Scientist: How does a nanobody grip a surface where an exposed strand edge, with backbone groups open to hydrogen bonding, lies beside nonpolar loop residues and a polar helix? That is the site on our target, an AsnC family transcriptional regulator from Alphaproteobacteria.

The target sequence is: MRCVFVQVRCQPGKTYEVADAIYDREVVSELYSTSGDYDLLAKVYVPDDADVGHFLTQALFDIPGISRTLTTMTFKAF

The starting nanobody is: QVQLVESGGGLVQAGGSLRLSCAASGFTGSIATTAWYRQAPGKEREWVAAIYSIGGEKRYADSVKGRFTISRDNAKNTVYLQMNSLKPEDTAVYYCNVIIEETPYTHDFYWGQGTQVTVSA

The two are predicted to dock like this:
């Protein structure tokens, strides 16, 4: 499993609905509301043999109310 | 500017067929996914079907399996939803959702304005 972080920008008024839907997908270990250009930060574990973009697209991105995402790859935990 | 043009909705008798189209233009990057959602009056928007660029994988909601078929014409950047054996319960506004992979790490989400499908008994 690889750890990635996904910042999620939601359509106006949709953040709680999107957060609930993300939580229900059971691929997210931690989910936070955040300030700034994005509304949510998700910590996601991706299978080692999966394409990260494809995995996220199928597991998380089919949620109404998301307007944009930014994925941050990680390489090593300290 | 990214534009999504939905078409193909209309009024049809139960048991009939319609084909919806969603044409995307004006984007940079590549289409990662196109999905169809629908929303009946007084109900939440529900996912119906999706086609994914990698492998051309197709997924359907249980309520439409065997009746609806999603397909893609890459030359036209157009996705189709063939709806057969339509039921009054399929009556809804159908929305196209396109996810653009701008870079491998950034995705933008676009929605069409919707097309009305009405199935009369």
């Amino acid at each position: 499993m690889r750890c990635v972080f996904v910042q999620v920008r939601c359509q106006p008024g949709k953040t709680y609905e999107v957060a609930d839907a993300i939580y229900d997908r059971e691929v997210v270990s931690e989910l936070y509301s955040t300030s700034g250009d994005y509304d949510l930060l998700a910590k996601v574990y991706v299978p080692d043999d999966a394409d990260v973009g494809h995995f996220l697209t199928q597991a998380l991105f089919d949620i109404p109310g998301i307007s944009r995402t930014l994925t941050t790859m990680t390489f090593k935990a300290f | 500017q990214v534009q999504l043009v939905e078409s193909g909705g209309g009024l049809v008798q139960a048991g009939g067929s319609l084909r919806l189209s969603c044409a995307a233009s004006g984007f940079t990057g590549s289409i990662a996914t196109t999905a169809w959602y629908r929303q009946a009056p007084g109900k939440e928007r529900e996912w119906v079907a999706a086609i994914y660029s990698i492998g051309g994988e197709k997924r359907y909601a249980d309520s439409v399996k065997g009746r609806f078929t999603i397909s893609r014409d890459n030359a036209k950047n157009t996705v189709y939803l063939q709806m057969n054996s339509l039921k009054p319960e399929d009556t809804a506004v159908y929305y196209c959702n396109v996810i653009i992979e701008e870079t491998p790490y950034t995705h933008d989400f676009y929605w069409g304005q919707g097309t009305q499908v009405t199935v009369s008994a």

Colleague: In the starting design, CDR3 pairs with the strand, CDR2 meets the helix, and framework residues lean on the loop. Every structure and outcome here is computed, so each verdict rests on a model's scoring of the interface and not on an experiment. Numbering runs sequentially along each chain, without an antibody scheme.

Scientist: The binder's Lys58, in CDR2, has no lasting contact with the target. What does Lys58→Thr do?

Colleague: The mutant is level with the starting design by the score. Threonine makes no steady contact either, which probably explains the indifference. Lys58 stays.

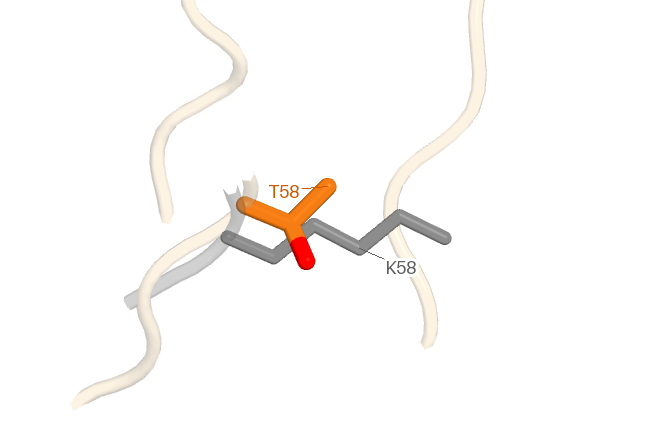
Lys58→Thr, with the old side chain gray and the new one orange; target residues, otherwise blue, are too distant to be drawn. Dashes in these pictures mark polar contacts in a single prediction; the text follows the consensus of the predictions, so the two can differ.

Scientist: Its neighbor Glu57 hydrogen bonds to Gln58 on the target's helix. What about Glu57→Asp?

Colleague: Predicted binding is essentially unchanged, and Glu57 is kept. The shorter aspartate loses the hydrogen bond and only grazes Gln58, suggesting that this bond contributes little.

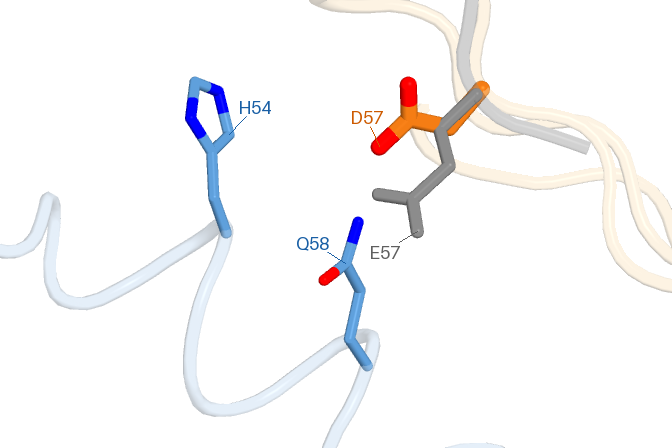
Glu57→Asp, with target His54 and Gln58.

Scientist: In CDR1, Thr33 just brushes the target's Thr57. How does Thr33→Pro fare?

Colleague: It is a poorer predicted binder and is set aside. Proline and the binder's Ala35 and Tyr52 all come against target Phe61, while binder Tyr37 shifts its packing from target Pro64 to Asp62. Tyr52 leaves target Thr57, and Glu57 loses its hydrogen bond. Proline's rigid backbone may reseat the binder in a way that costs more than the added contacts return.

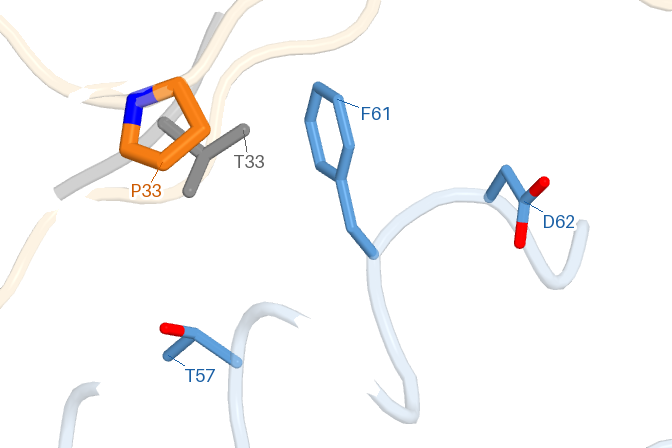
Thr33→Pro, with target Thr57, Phe61 and Asp62.

Scientist: Ile54 in CDR2 rests against the target's His54. What happens with Ile54→Ser?

Colleague: The calculation has no real preference, so Ile54 remains. Serine still lies against the histidine, a contact that apparently does not need a large hydrophobic side chain.

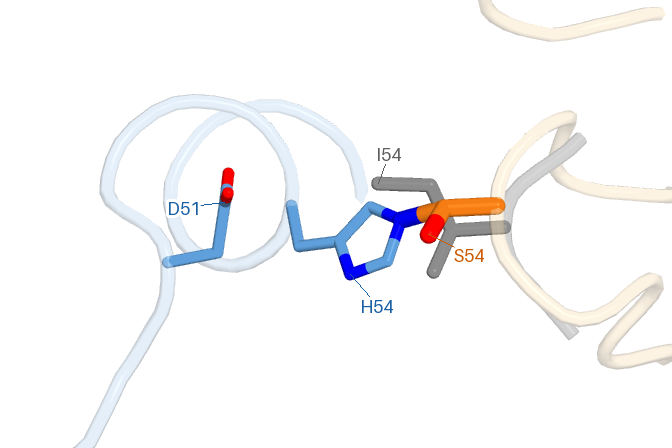
Ile54→Ser, with target Asp51 and His54.

Scientist: Arg59, also in CDR2, lies along the target's Gln58. And Arg59→Tyr?

Colleague: That mutant is predicted to bind more weakly, and Arg59 stays. Tyrosine hydrogen bonds to Gln58 instead of packing against it, and binder Ile54 loses touch with target His54. A stiff ring may follow the helix surface less well than a flexible arginine does.

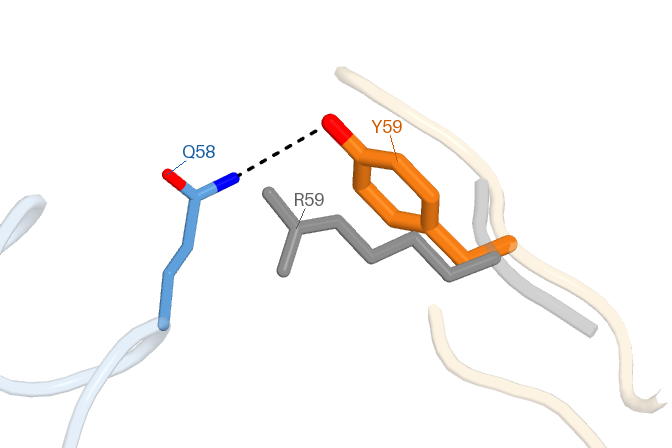
Arg59→Tyr, with target Gln58.

Scientist: Back at the binder's Thr33, with its glancing contact to target Thr57, what does Thr33→Ser give?

Colleague: A better predicted binder, which becomes the best design so far. Serine also only skims Thr57, but binder Arg59 gains a hydrogen bond to the backbone of target Gln58. Removing a methyl group may let the neighboring CDR2 settle, though serine's own contacts do not explain the gain.

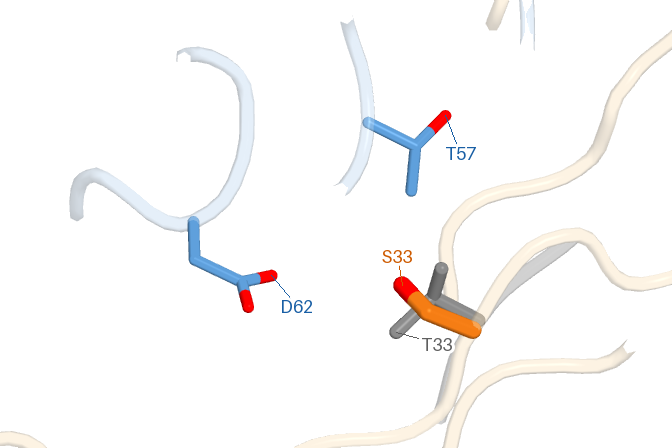
Thr33→Ser, with target Thr57 and Asp62.

Scientist: That serine hardly reaches target Thr57. How does Ser33→Asn compare?

Colleague: It is inferior by the score, so Ser33 is carried forward. Asparagine packs against Thr57 and hydrogen bonds to target Asp62, so the contacts alone would suggest the opposite. Perhaps this position suits a very small residue, and burying an amide costs more than its bond repays.

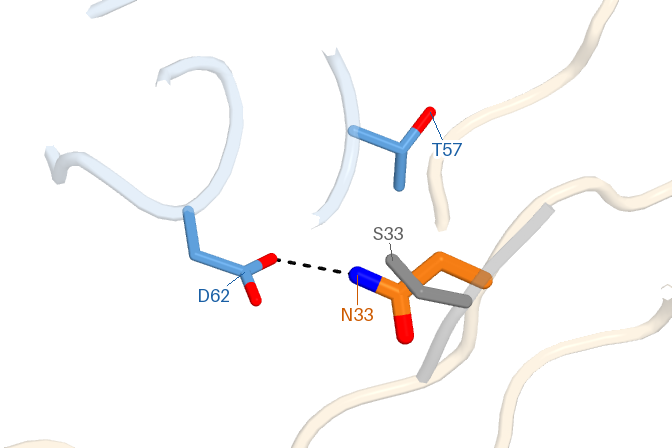
Ser33→Asn, with target Thr57 and Asp62.

Scientist: Phe109 in CDR3 nestles among the target's Phe61, Ile66, Ser67, Arg68 and Thr69, and pairs backbone to backbone with Ser67. What does Phe109→Tyr do?

Colleague: The calculation disfavors it, and Phe109 is retained. Tyrosine keeps the backbone pairing and adds a hydrogen bond to the backbone of Phe61, but no longer packs against Arg68 or Thr69. Binder Arg59 also loses its bond to the backbone of target Gln58. Accommodating the hydroxyl probably pulls the ring out of a snug seat.

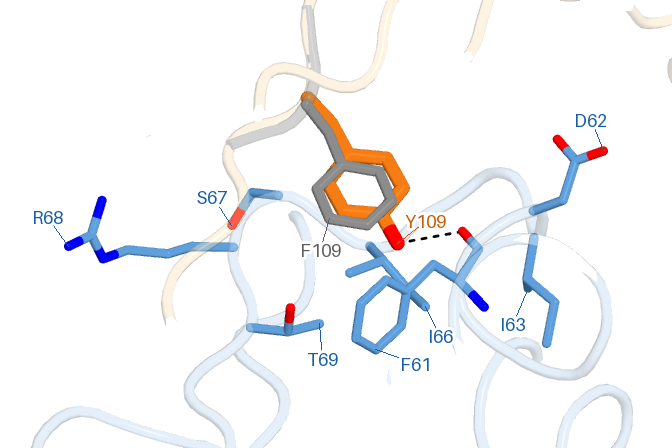
Phe109→Tyr, with target residues including Phe61, Ile66, Ser67, Arg68 and Thr69.

Scientist: His107, in the same loop, touches target Phe61 and has a backbone hydrogen bond with target Thr69. What about His107→Tyr?

Colleague: This mutant is predicted to bind more tightly and is now the best design so far. Tyrosine keeps both interactions. Elsewhere, framework Trp47 comes against target Asp62, while binder Glu102 loses its salt bridge to target Arg68. The larger, less polar ring plausibly covers Phe61 better.

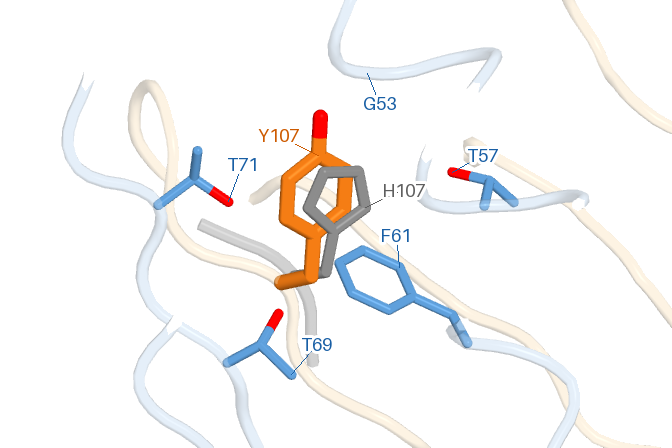
His107→Tyr, with target residues including Thr57, Phe61 and Thr69.

Scientist: With Tyr107 against target Phe61 and paired with Thr69, what follows from Tyr107→Asn?

Colleague: Predicted binding weakens, so tyrosine stays. Asparagine preserves the backbone pairing and makes a further hydrogen bond to Thr69, but gives up Phe61. Taken together, histidine, tyrosine and asparagine suggest that covering this phenylalanine matters more than adding a polar bond.

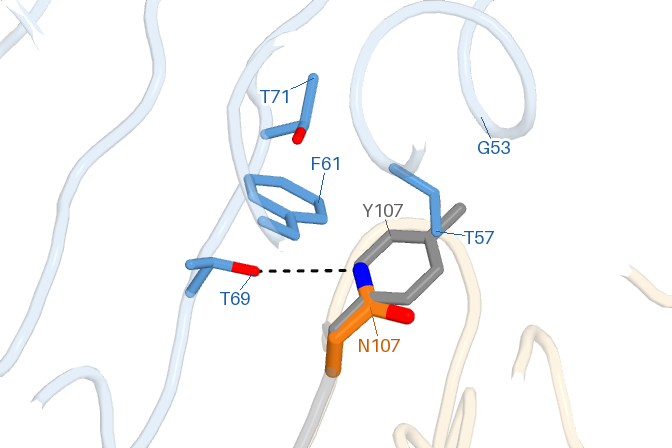
Tyr107→Asn, with target residues including Thr57, Phe61 and Thr69.

Scientist: Tyr105 in CDR3 lies on the target's Thr71 and Met73, and its backbone bonds to that of Thr71. What does Tyr105→Gly do?

Colleague: It comes out about even, and Tyr105 is kept. Glycine loses the side-chain packing but holds the backbone hydrogen bond, so the main chain seems to be what counts here.

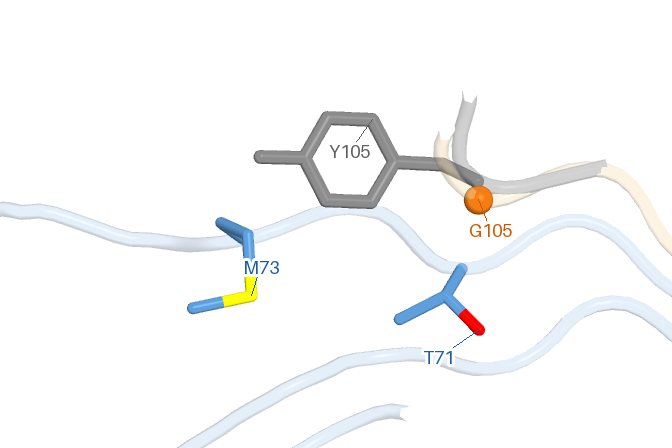
Tyr105→Gly, with target Thr71 and Met73.

Scientist: In CDR2, Tyr52 sits against the target's Thr57 and Gln58 and hydrogen bonds to its Asp62. How does Tyr52→Arg turn out?

Colleague: It is a far poorer predicted binder and is dropped. Arginine loses all those contacts and lies against target His54, forming no salt bridge with Asp62. Binder Trp47 loses its contact with Asp62 too. Tyrosine probably fits because its ring covers the helix while holding a hydroxyl toward the aspartate.

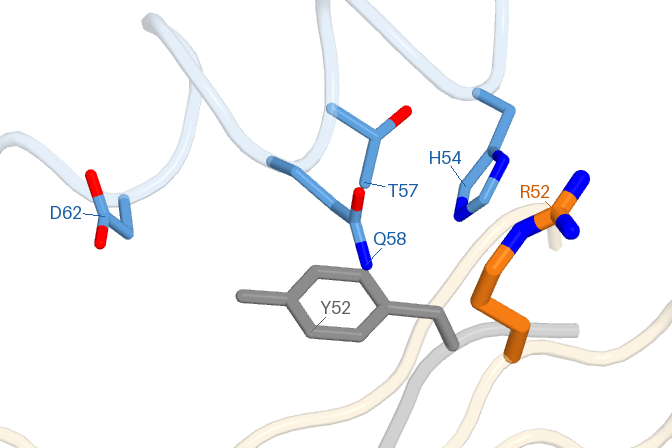
Tyr52→Arg, with target His54, Thr57, Gln58 and Asp62.

Scientist: Thr106 in CDR3 makes only faint contact with the target's Arg68, Thr69 and Leu70. What about Thr106→Leu?

Colleague: Leucine is favored by the calculation, making this the best design so far. It packs against Arg68 and Leu70, while binder Asp108 stops packing on Arg68 but keeps their salt bridge. The longer nonpolar side chain likely suits the surface formed by Leu70 and the hydrocarbon stretch of the arginine.

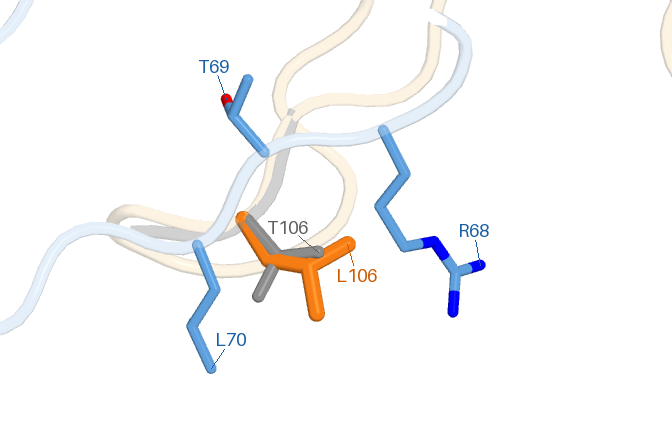
Thr106→Leu, with target Arg68, Thr69 and Leu70.

Scientist: The binder's Tyr52 still engages target Thr57, Gln58 and Asp62. What happens with Tyr52→Asn?

Colleague: By the score the mutant is inferior, so Tyr52 stays. Asparagine instead touches and hydrogen bonds to target His54, which gains a bond from binder Glu57 and loses contact with binder Ile54. Binder Arg59 forms a salt bridge with Asp62. These polar gains apparently cannot replace the ring and its hydroxyl.

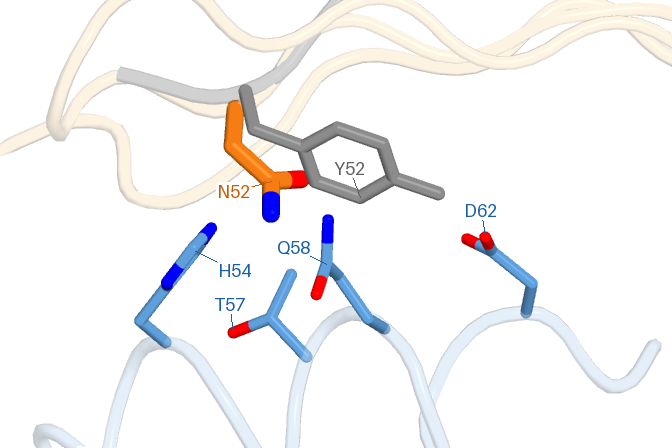
Tyr52→Asn, with target His54, Thr57, Gln58 and Asp62.

Scientist: Tyr105 still covers target Thr71 and Met73, but now has Leu106 beside it. What does Tyr105→Gly do in this setting?

Colleague: There is no appreciable change in predicted binding, and tyrosine remains. The backbone bond to Thr71 again survives without the packing. Framework Glu44 also comes near the like-charged target Glu17, with no evident net penalty.

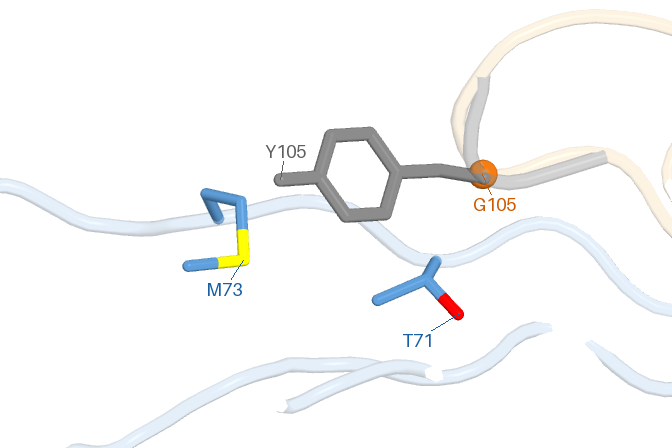
Tyr105→Gly, shown with the target's Thr71 and Met73.

Scientist: And Ile54→Arg, where the CDR2 isoleucine leans on target His54?

Colleague: It roughly ties with the best design so far, so Ile54 stays. Arginine packs against target His54 and Asp51 and forms a salt bridge with the aspartate, while binder Glu57 gains a hydrogen bond to His54. Competition from water may leave such bonds worth little. As with serine, the position looks tolerant.

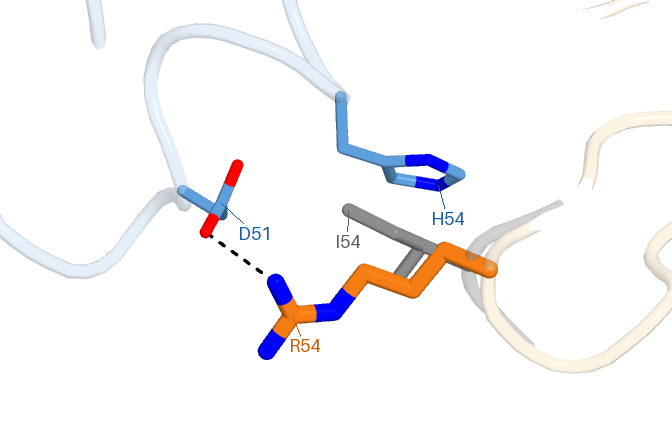
Ile54→Arg, with target Asp51 and His54.

Scientist: Which design is best overall?

Colleague: The one carrying Thr33→Ser, Thr106→Leu and His107→Tyr. It is a far better predicted binder than the starting nanobody, and its interface is modelled with confidence.

Its sequence is: QVQLVESGGGLVQAGGSLRLSCAASGFTGSIASTAWYRQAPGKEREWVAAIYSIGGEKRYADSVKGRFTISRDNAKNTVYLQMNSLKPEDTAVYYCNVIIEETPYLYDFYWGQGTQVTVSA

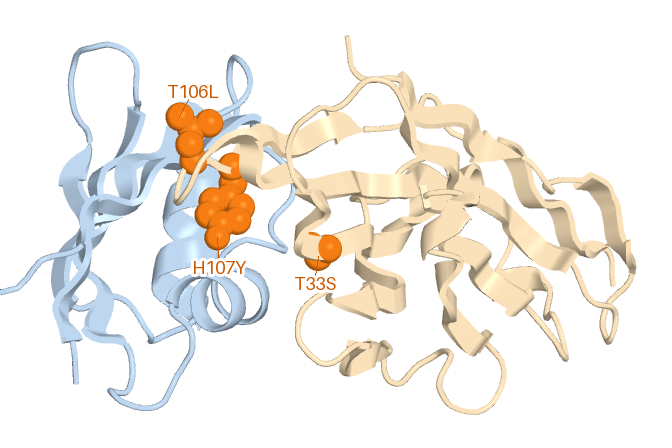
The whole final complex, with the target pale blue, the binder pale orange, and side chains that differ from the start as orange spheres.

Scientist: So what does this target want from a binder?

Colleague: The predictions favor a CDR3 whose backbone pairs with the target's Ser67, Thr69 and Thr71 while its side chains cover nonpolar surface. That means leucine at binder position 106 against target Arg68 and Leu70, with tyrosine at 107 and phenylalanine at 109 around target Phe61. At the helix, they favor binder Tyr52 spanning target Thr57, Gln58 and Asp62, supported by arginine at 59 and a small serine at 33. Binder positions 54, 57, 58 and 105 tolerate the mutations tried.

The predictions disfavor proline or asparagine at 33, tyrosine at 59 or 109, and removing the ring at 52 or 107. Above all, they warn against trading well-seated packing at the center of this interface for an extra hydrogen bond.